# Substitutions in a nanobody directed at RimM

The target was the bacterial ribosome maturation factor RimM.

Target sequence: MGVHEAKAYVGSLCEITWKDRAGNTHVTLATIEDARYVPLYGAYLITDAEDIRLDQVVAIQVAEVAMQKAA

Starting nanobody (VHH), numbered sequentially along the chain: EVQLQASGGGLVQAGGSLRLSCAASGSNFRMLMSAWYRQSPGKERELVAKSGRRRTSYADSVKGRFTISNDAAKNTVDLQMNSLKPEDTAVYYCNAIFLEGDTEVRDYVAVWGQGTQVTVSS

Predicted starting complex, target first:
């Protein structure tokens, strides 16, 4: 997934599936704040939870969050 | 079903401190993200502090004075408020997103707590 494609998710709460350097799969729930190239470091998702390298991202999906009504 | 209970509000003089606590009750849920909001009379509810998995953020008006922290073992999120000012007077609300279940299907549920009043006198 490239930076241009990832920018379509900016402002959305997303479920981000990514693999670390050891090959372990992680799922991070985060609001994507930006997707951009960082000179000398590569492309990143900038989120409210953590920053994630785009070359490690497997999938991005807009998260479905149910609002629990007051009991 | 998950419930959030906010506590720790009260009356304090300017320059004082308060610690707000928000405790989750329920079973088979894991807290993923949490936040504190506040609302003053005649104003819209505003985000005060937010805690994600590895990052926290704060409204500019509270940076350096307020600290959000989590205790995963107790399922609580706290807001330590130092150097309080009269303009911090508001009803404070906690909010969190929970993950239900540990299966392949990830169900996210957002929950609001009741408000707790904070009043800072000059």
């Amino acid at each position: 997934m490239g930076v241009h494609e990832a920018k379509a998710y900016v402002g959305s709460l997303c479920e981000i599936t990514w693999k670390d350097r050891a090959g372990n799969t992680h799922v991070t729930l985060a609001t994507i704040e930006d997707a951009r190239y960082v000179p000398l470091y590569g492309a990143y998702l900038i989120t409210d939870a953590e920053d994630i390298r785009l070359d490690q991202v497997v999938a991005i999906q807009v998260a479905e969050v149910a609002m629990q009504k007051a009991a | 079903e998950v419930q959030l209970q906010a506590s720790g509000g009260g009356l304090v003089q300017a320059g004082g401190s308060l610690r707000l606590s928000c405790a989750a009750s329920g079973s088979n849920f894991r807290m993923l993200m949490s936040a504190w909001y506040r609302q003053s009379p005649g104003k819209e509810r505003e985000l005060v502090a937010k805690s994600g998995r590895r990052r926290t953020s704060y409204a500019d008006s509270v940076k350096g004075r307020f600290t959000i922290s989590n205790d995963a073992a107790k399922n609580t999120v706290d807001l330590q408020m130092n150097s309080l000012k009269p303009e911090d007077t508001a009803v404070y609300y906690c909010n969190a997103i929970f993950l239900e279940g540990d299966t392949e299907v990830r169900d996210y549920v957002a929950v609001w707590g009741q408000g707790t009043q904070v009043t800072v006198s000059s």

All structures were predicted, and every binding outcome was computed from their interfaces rather than measured.

## Step 1: G52A

Alanine replaced G52 in the binder's CDR2 loop, where the glycine had only grazed target D48 and A49. With this substitution, the nanobody was predicted to bind better, and the variant became the baseline.

A52 rested against target A49. Elsewhere, binder M33 reached target L13, and binder R55 took over from R54 in packing against target E50. The added methyl group probably filled a small space, and it may also have steadied the loop, since alanine permits fewer backbone conformations than glycine.

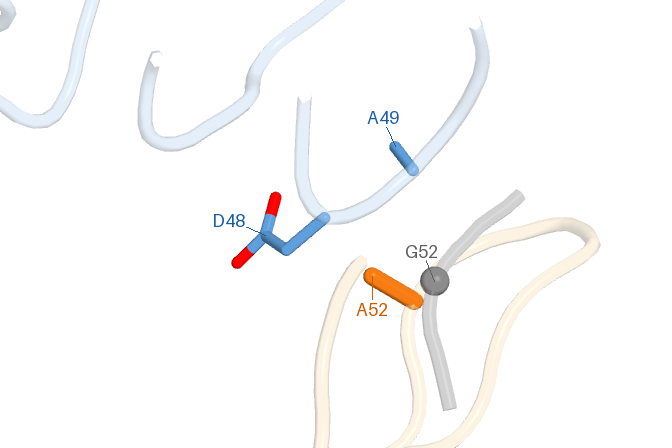
G52A beside target D48 and A49, with the old side chain in gray, the new one in orange and target residues in blue. These views use one predicted model apiece and draw its polar contacts as dashes; a bond that most other predictions lack is treated as absent in the text.

## Step 2: R53N, R106W and Y108M

In CDR2, R53 had formed a salt bridge with target E50. In CDR3, R106 had paired with target E15 and lain against V27, while Y108 had hydrogen-bonded to target E15, packed against E15, L29 and V65, and bonded backbone to backbone with A66. After the three substitutions, predicted affinity was far lower, and the baseline was retained.

The variant could not be placed reliably on the target. Removing both side chains that made polar contact with target E15 was a plausible cause, although the effects could not be separated.

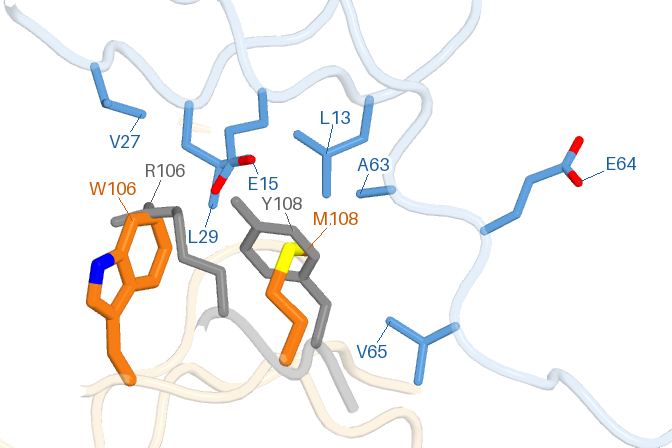
Y108M and R106W with target L13, E15, V27, L29 and A63 to V65.

## Step 3: K50R, R53K and I97L

Binder K50 and R53 had made salt bridges to target D48 and E50, respectively, and I97 in CDR3 had lightly brushed target L13 and L29. Against the baseline, these substitutions were predicted to leave a far poorer binder, and they were dropped.

No dependable binding geometry emerged, even though each substitution conserved charge or hydrophobicity. Shape may therefore have mattered: arginine ends in a broader group than lysine, and leucine branches differently from isoleucine.

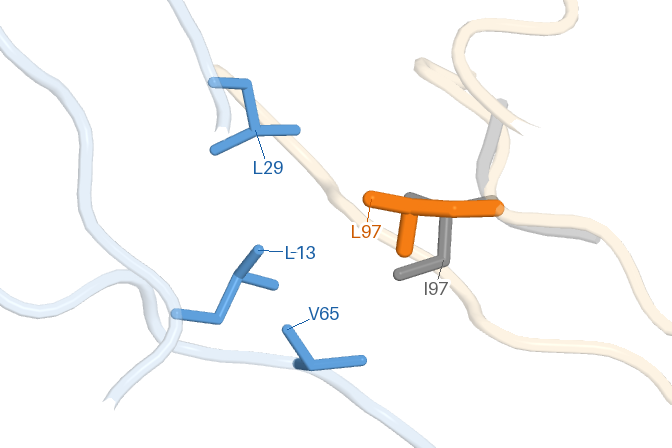
I97L beside target L13, L29 and V65.

## Step 4: K50N, R53S and Y108D

This step replaced binder K50 and R53, the partners of target D48 and E50, together with Y108, which had lain across target E15, L29 and V65. The combination was predicted to strongly disfavor complex formation and was not kept.

The modelled complex was too uncertain for contacts to be assigned. Removing two positive charges and adding a negative one near target E15 probably suited this acidic surface poorly, as did losing the aromatic ring.

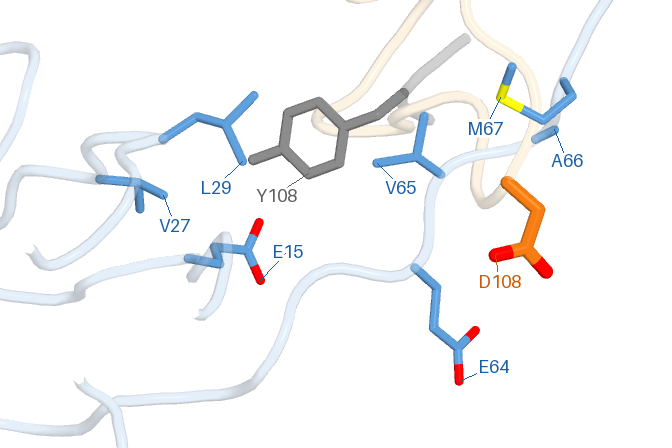
Y108D, with the variant overlaid on the baseline pose, near target E15, V27, L29 and E64 to M67.

## Step 5: A110Q

A110 in CDR3 had hydrogen-bonded through its backbone to the backbones of target A66 and Q68, and had touched M67. Where glutamine took its place, predicted affinity was essentially preserved, and the baseline kept alanine.

Q110 made the same contacts. Because the hydrogen bonds belonged to the main chain, they apparently accommodated either side chain.

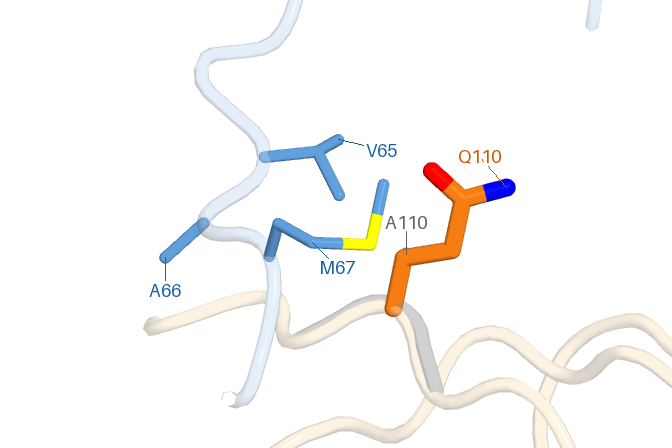
A110Q alongside target V65, A66 and M67.

## Step 6: R53G

Glycine replaced binder R53, which had packed against target E50 and formed a salt bridge with it. Without this side chain, the nanobody was predicted to bind better, and R53G was carried forward.

G53 only skimmed target A49, while binder M33 gained a contact with target A30. An exposed salt bridge often contributes little once desolvation and lost mobility are paid for, and glycine may have let the loop turn with less strain.

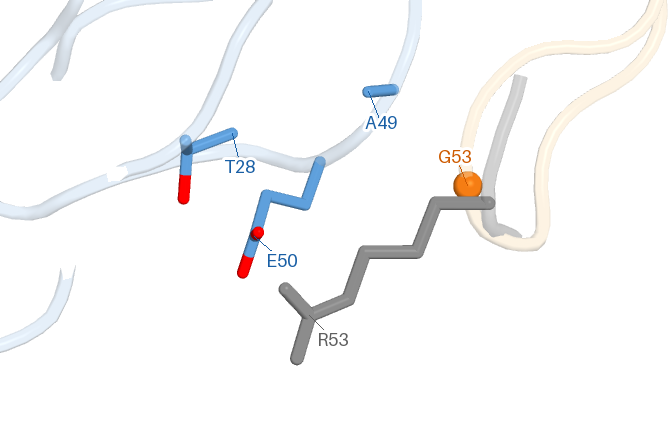
R53G with target T28, A49 and E50.

## Step 7: I97M

Binder I97, in marginal contact with target L13 and L29, was changed to methionine. After this substitution, computed affinity was far lower, so isoleucine stayed.

M97 packed against target L13, L29 and V65, so the contacts alone did not explain the loss. A compact, β-branched residue may have supported CDR3 in a way that the longer, more flexible methionine could not. That reading was also compatible with step 3, which included leucine here.

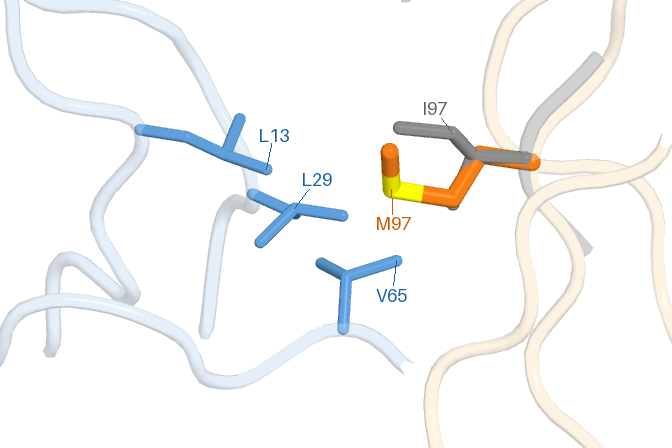
I97M beside target L13, L29 and V65.

## Step 8: M33I, T103D and A110Q

M33 in CDR1 had touched target L13, L29 and A30. In CDR3, T103 had lacked a stable partner, and A110 had run along target A66 to Q68. Relative to the baseline, the three substitutions were predicted to yield a better binder, and all were adopted.

I33 touched only target L29, D103 stayed off the interface, and Q110 retained the alanine's contacts. Since A110Q alone had been neutral on an earlier baseline, the gain more plausibly came from M33I, T103D or the combination, but no new contact accounted for it.

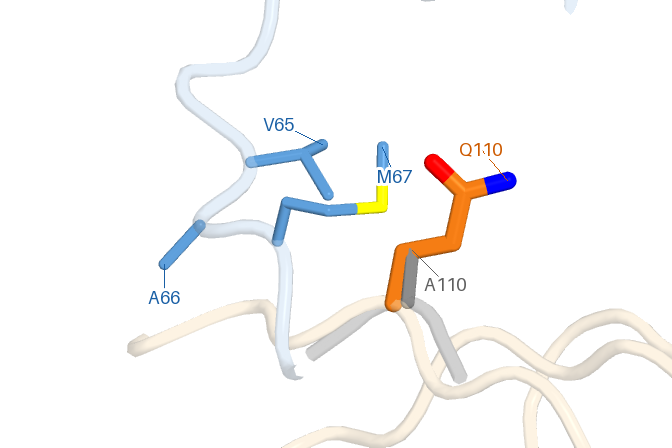
A110Q, one of this step's substitutions, with target V65, A66 and M67.

## Step 9: F29Y and L32Q

Both substitutions lay in CDR1, where binder F29 had made no lasting contact and L32 had leaned on target L29. In the prediction, the pair left complex formation largely unaffected, and neither was retained.

Binder Y29 likewise found no partner, and Q32 only just reached target L29. Close hydrophobic packing at position 32 thus appeared to contribute little.

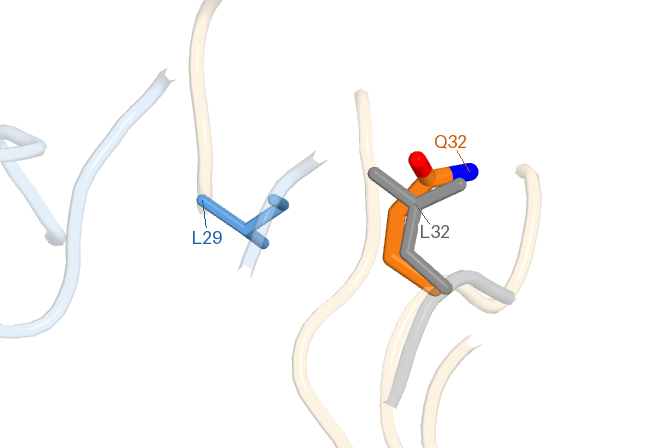
L32Q next to target L29.

## Step 10: E100Y, G101I and E104G

None of these three CDR3 residues had engaged the target consistently. Where all were replaced, modelled affinity held about level, and the baseline stood.

The new residues also made no persistent contact. Hydrophobic side chains generally help only when buried, and these apparently had no target surface to cover.

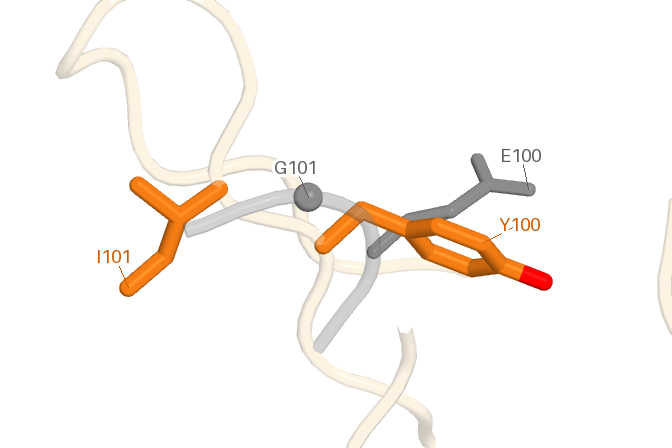
E100Y and G101I, with no target residue near enough to be drawn.

## Step 11: R54K and D107R

R54 in CDR2 had shared a main-chain hydrogen bond with target A49, whereas D107 in CDR3 had no regular partner. With both substitutions made, the nanobody was expected to bind better, and this variant became the baseline.

K54 lost that bond and merely brushed target A49, and R107 formed no stable contact, so direct interactions did not explain the gain. A more positive binder may have complemented the acidic site at longer range, but neither substitution was tested alone.

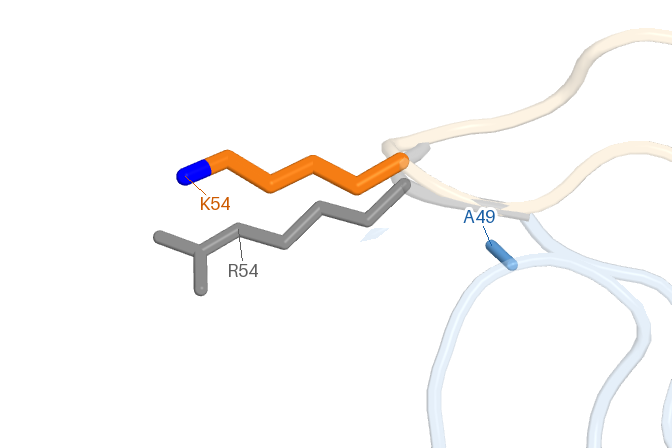
R54K next to target A49.

## Step 12: A52F

Phenylalanine replaced binder A52, which by now sat against target D48 and A49. After the substitution, predicted affinity was much lower, and alanine was kept.

F52 still touched target A49 but no longer D48. Together with step 1, this suggested a shallow space that glycine underfilled, alanine fitted and an aromatic ring overcrowded.

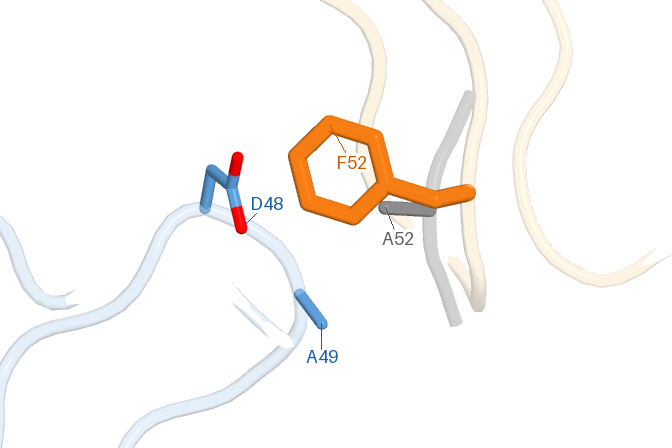
A52F beside target D48 and A49.

## Step 13: R55P, R106Q and Y108K

R55 in CDR2 had hydrogen-bonded to the backbone of target T47, lain along D48 to E50 and formed a salt bridge with D51. Binder R106 and Y108 had engaged target E15 and the neighbouring hydrophobic residues. Compared with the baseline, the variant was predicted to be a far poorer binder and was discarded.

No trustworthy arrangement of the complex was found. Both contact regions were probably disturbed, since proline lacks arginine's charge and backbone NH, while glutamine and lysine could not reproduce the original CDR3 side chains.

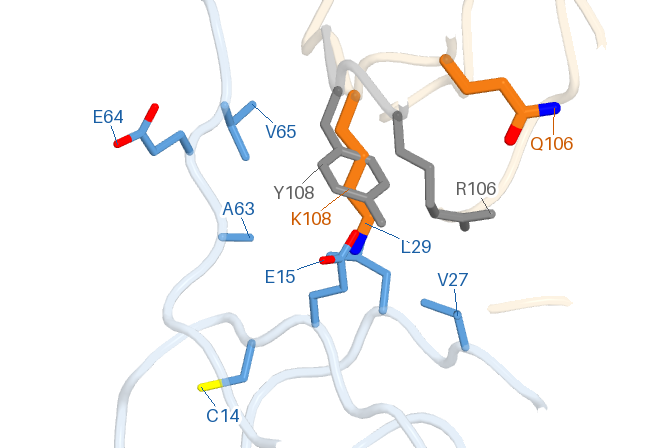
Y108K and R106Q, with the variant superposed on the baseline pose, near target E15, V27, L29 and A63 to V65.

## Step 14: N28G, R55K and R107Q

Binder R55 had spanned target T47 to D51, while N28 in CDR1 and R107 in CDR3 had no consistent contacts. As modelled, these substitutions had little effect on complex formation, and they were not carried forward.

K55 reproduced the arginine's interactions, including the salt bridge to target D51, and added a main-chain bond with A49. Binder G28 and Q107 remained unengaged. Lysine thus seemed an adequate stand-in at position 55, and a positive charge at 107 did not appear essential.

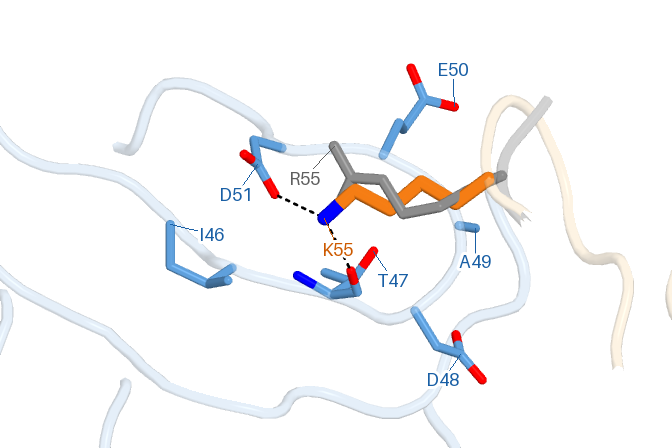
R55K along target I46 to D51.

## Step 15: L32Q

Binder L32, resting on target L29, was again changed to glutamine, this time alone. Predicted affinity was roughly preserved, and leucine remained in the baseline.

Q32 also packed against target L29, presumably through its methylene groups. As in step 9, the position seemed to tolerate a polar residue.

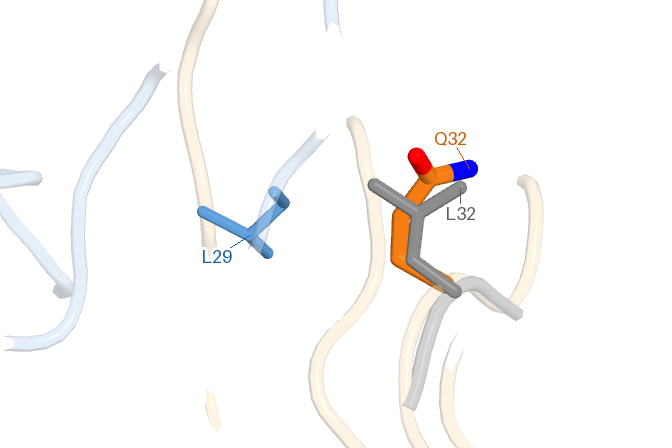
The single substitution L32Q beside target L29.

## Step 16: L99S and E100Y

L99 and E100 in CDR3 had both lacked sustained contact with the target. With the two replaced, the nanobody was predicted to bind about equally well, and the baseline was unchanged.

Neither new residue engaged the target. Binder E1 lost its contact with target Q68, and binder R106 its salt bridge with target E15, which hinted that those interactions were dispensable.

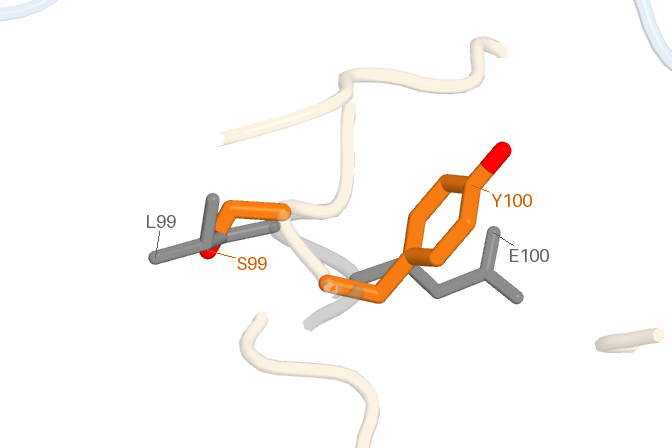
E100Y and L99S, with no target residue within drawing distance.

## Step 17: E104G

E104 in CDR3, which had no steady partner on the target, was replaced by glycine. After this substitution, computed affinity was about the same, and glutamate was retained.

G104 also stayed clear of the interface. In agreement with step 10, this part of the loop seemed to matter little to recognition.

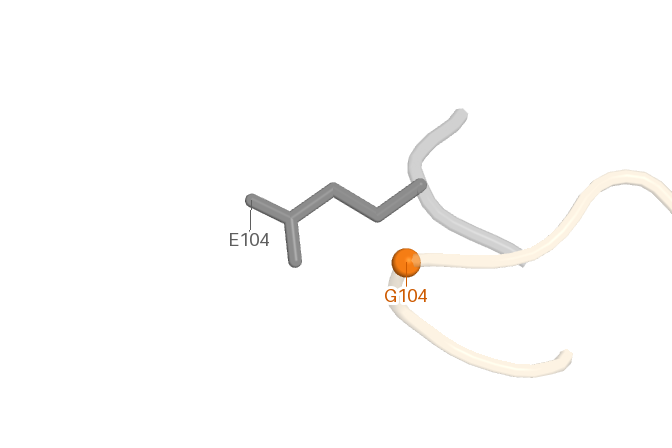
E104G, with no target residue close enough to appear.

## Step 18: G53N, K54I and R55Y

In CDR2, G53 and K54 had only grazed target A49, while R55 had bonded to the backbone of target T47 and paired with D51. Where all three were replaced, predicted affinity fell, and the variant was set aside.

N53 touched target A49 and hydrogen-bonded to E50, and I54 bonded to the backbone of target A49 and packed against E50. Y55 lay along target D48 to D51, but exchanged the salt bridge for a hydrogen bond and lost the bond to T47. Binder A52 also parted from target D48. These losses, or the removal of glycine and two positive charges, may have outweighed the new contacts.

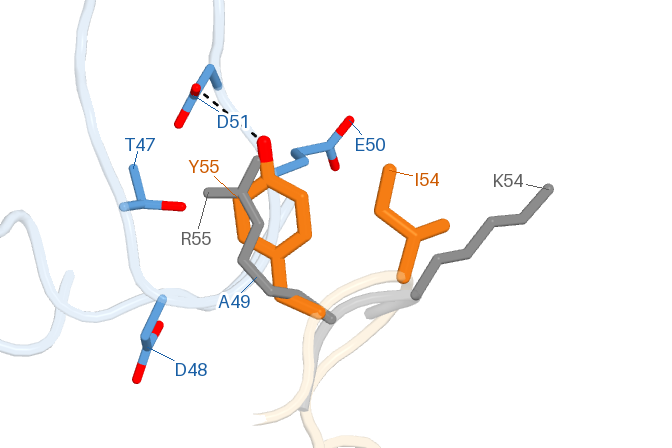
R55Y and K54I along target T47 to D51.

## The design carrying M33I, G52A, R53G, R54K, T103D, D107R and A110Q

The baseline established in step 11 was the best design overall. It was predicted to bind far better than the starting nanobody, although its interface was modelled with only moderate confidence.

Final sequence: EVQLQASGGGLVQAGGSLRLSCAASGSNFRMLISAWYRQSPGKERELVAKSAGKRTSYADSVKGRFTISNDAAKNTVDLQMNSLKPEDTAVYYCNAIFLEGDDEVRRYVQVWGQGTQVTVSS

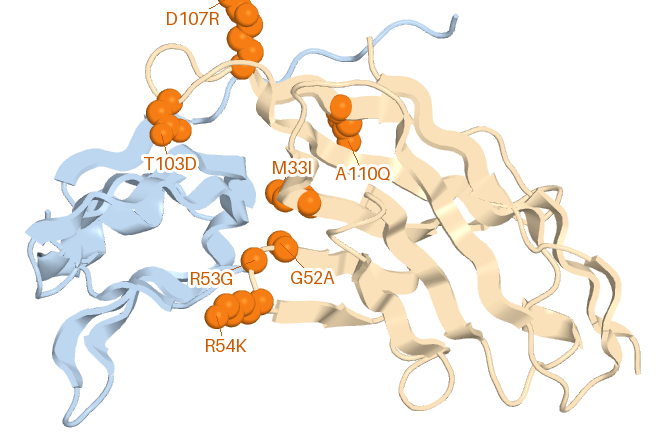
The whole final complex, with the target in pale blue, the binder in pale orange and side chains that differ from the start as orange spheres.

Opposite the acidic stretch of target D48 to D51, the predictions favored a CDR2 that combined basic and small residues. Binder K50 paired with target D48, and either arginine or lysine at position 55 reached target D51. Between them, alanine was preferred to glycine or phenylalanine at 52, and glycine to arginine at 53.

Around target L29, the favored binder offered L32, I33 and Y108, with isoleucine nearby at 97. Binder Y108 and R106 also met target E15, although neither was varied alone. Binder residues 108 to 111 followed target A66 to Q68, held partly by main-chain hydrogen bonds that accepted alanine or glutamine at 110, and the binder's N-terminus also touched target Q68. The substitutions tried at binder positions 28, 29, 32, 99 to 101 and 104 made little apparent difference.

The predictions argued against an aromatic ring at binder position 52, methionine at 97, and combinations that replaced K50 or Y108 or removed the positive charge at 55. Overall, they favored side chains of fitting size and complementary charge over those that simply touched more of the target.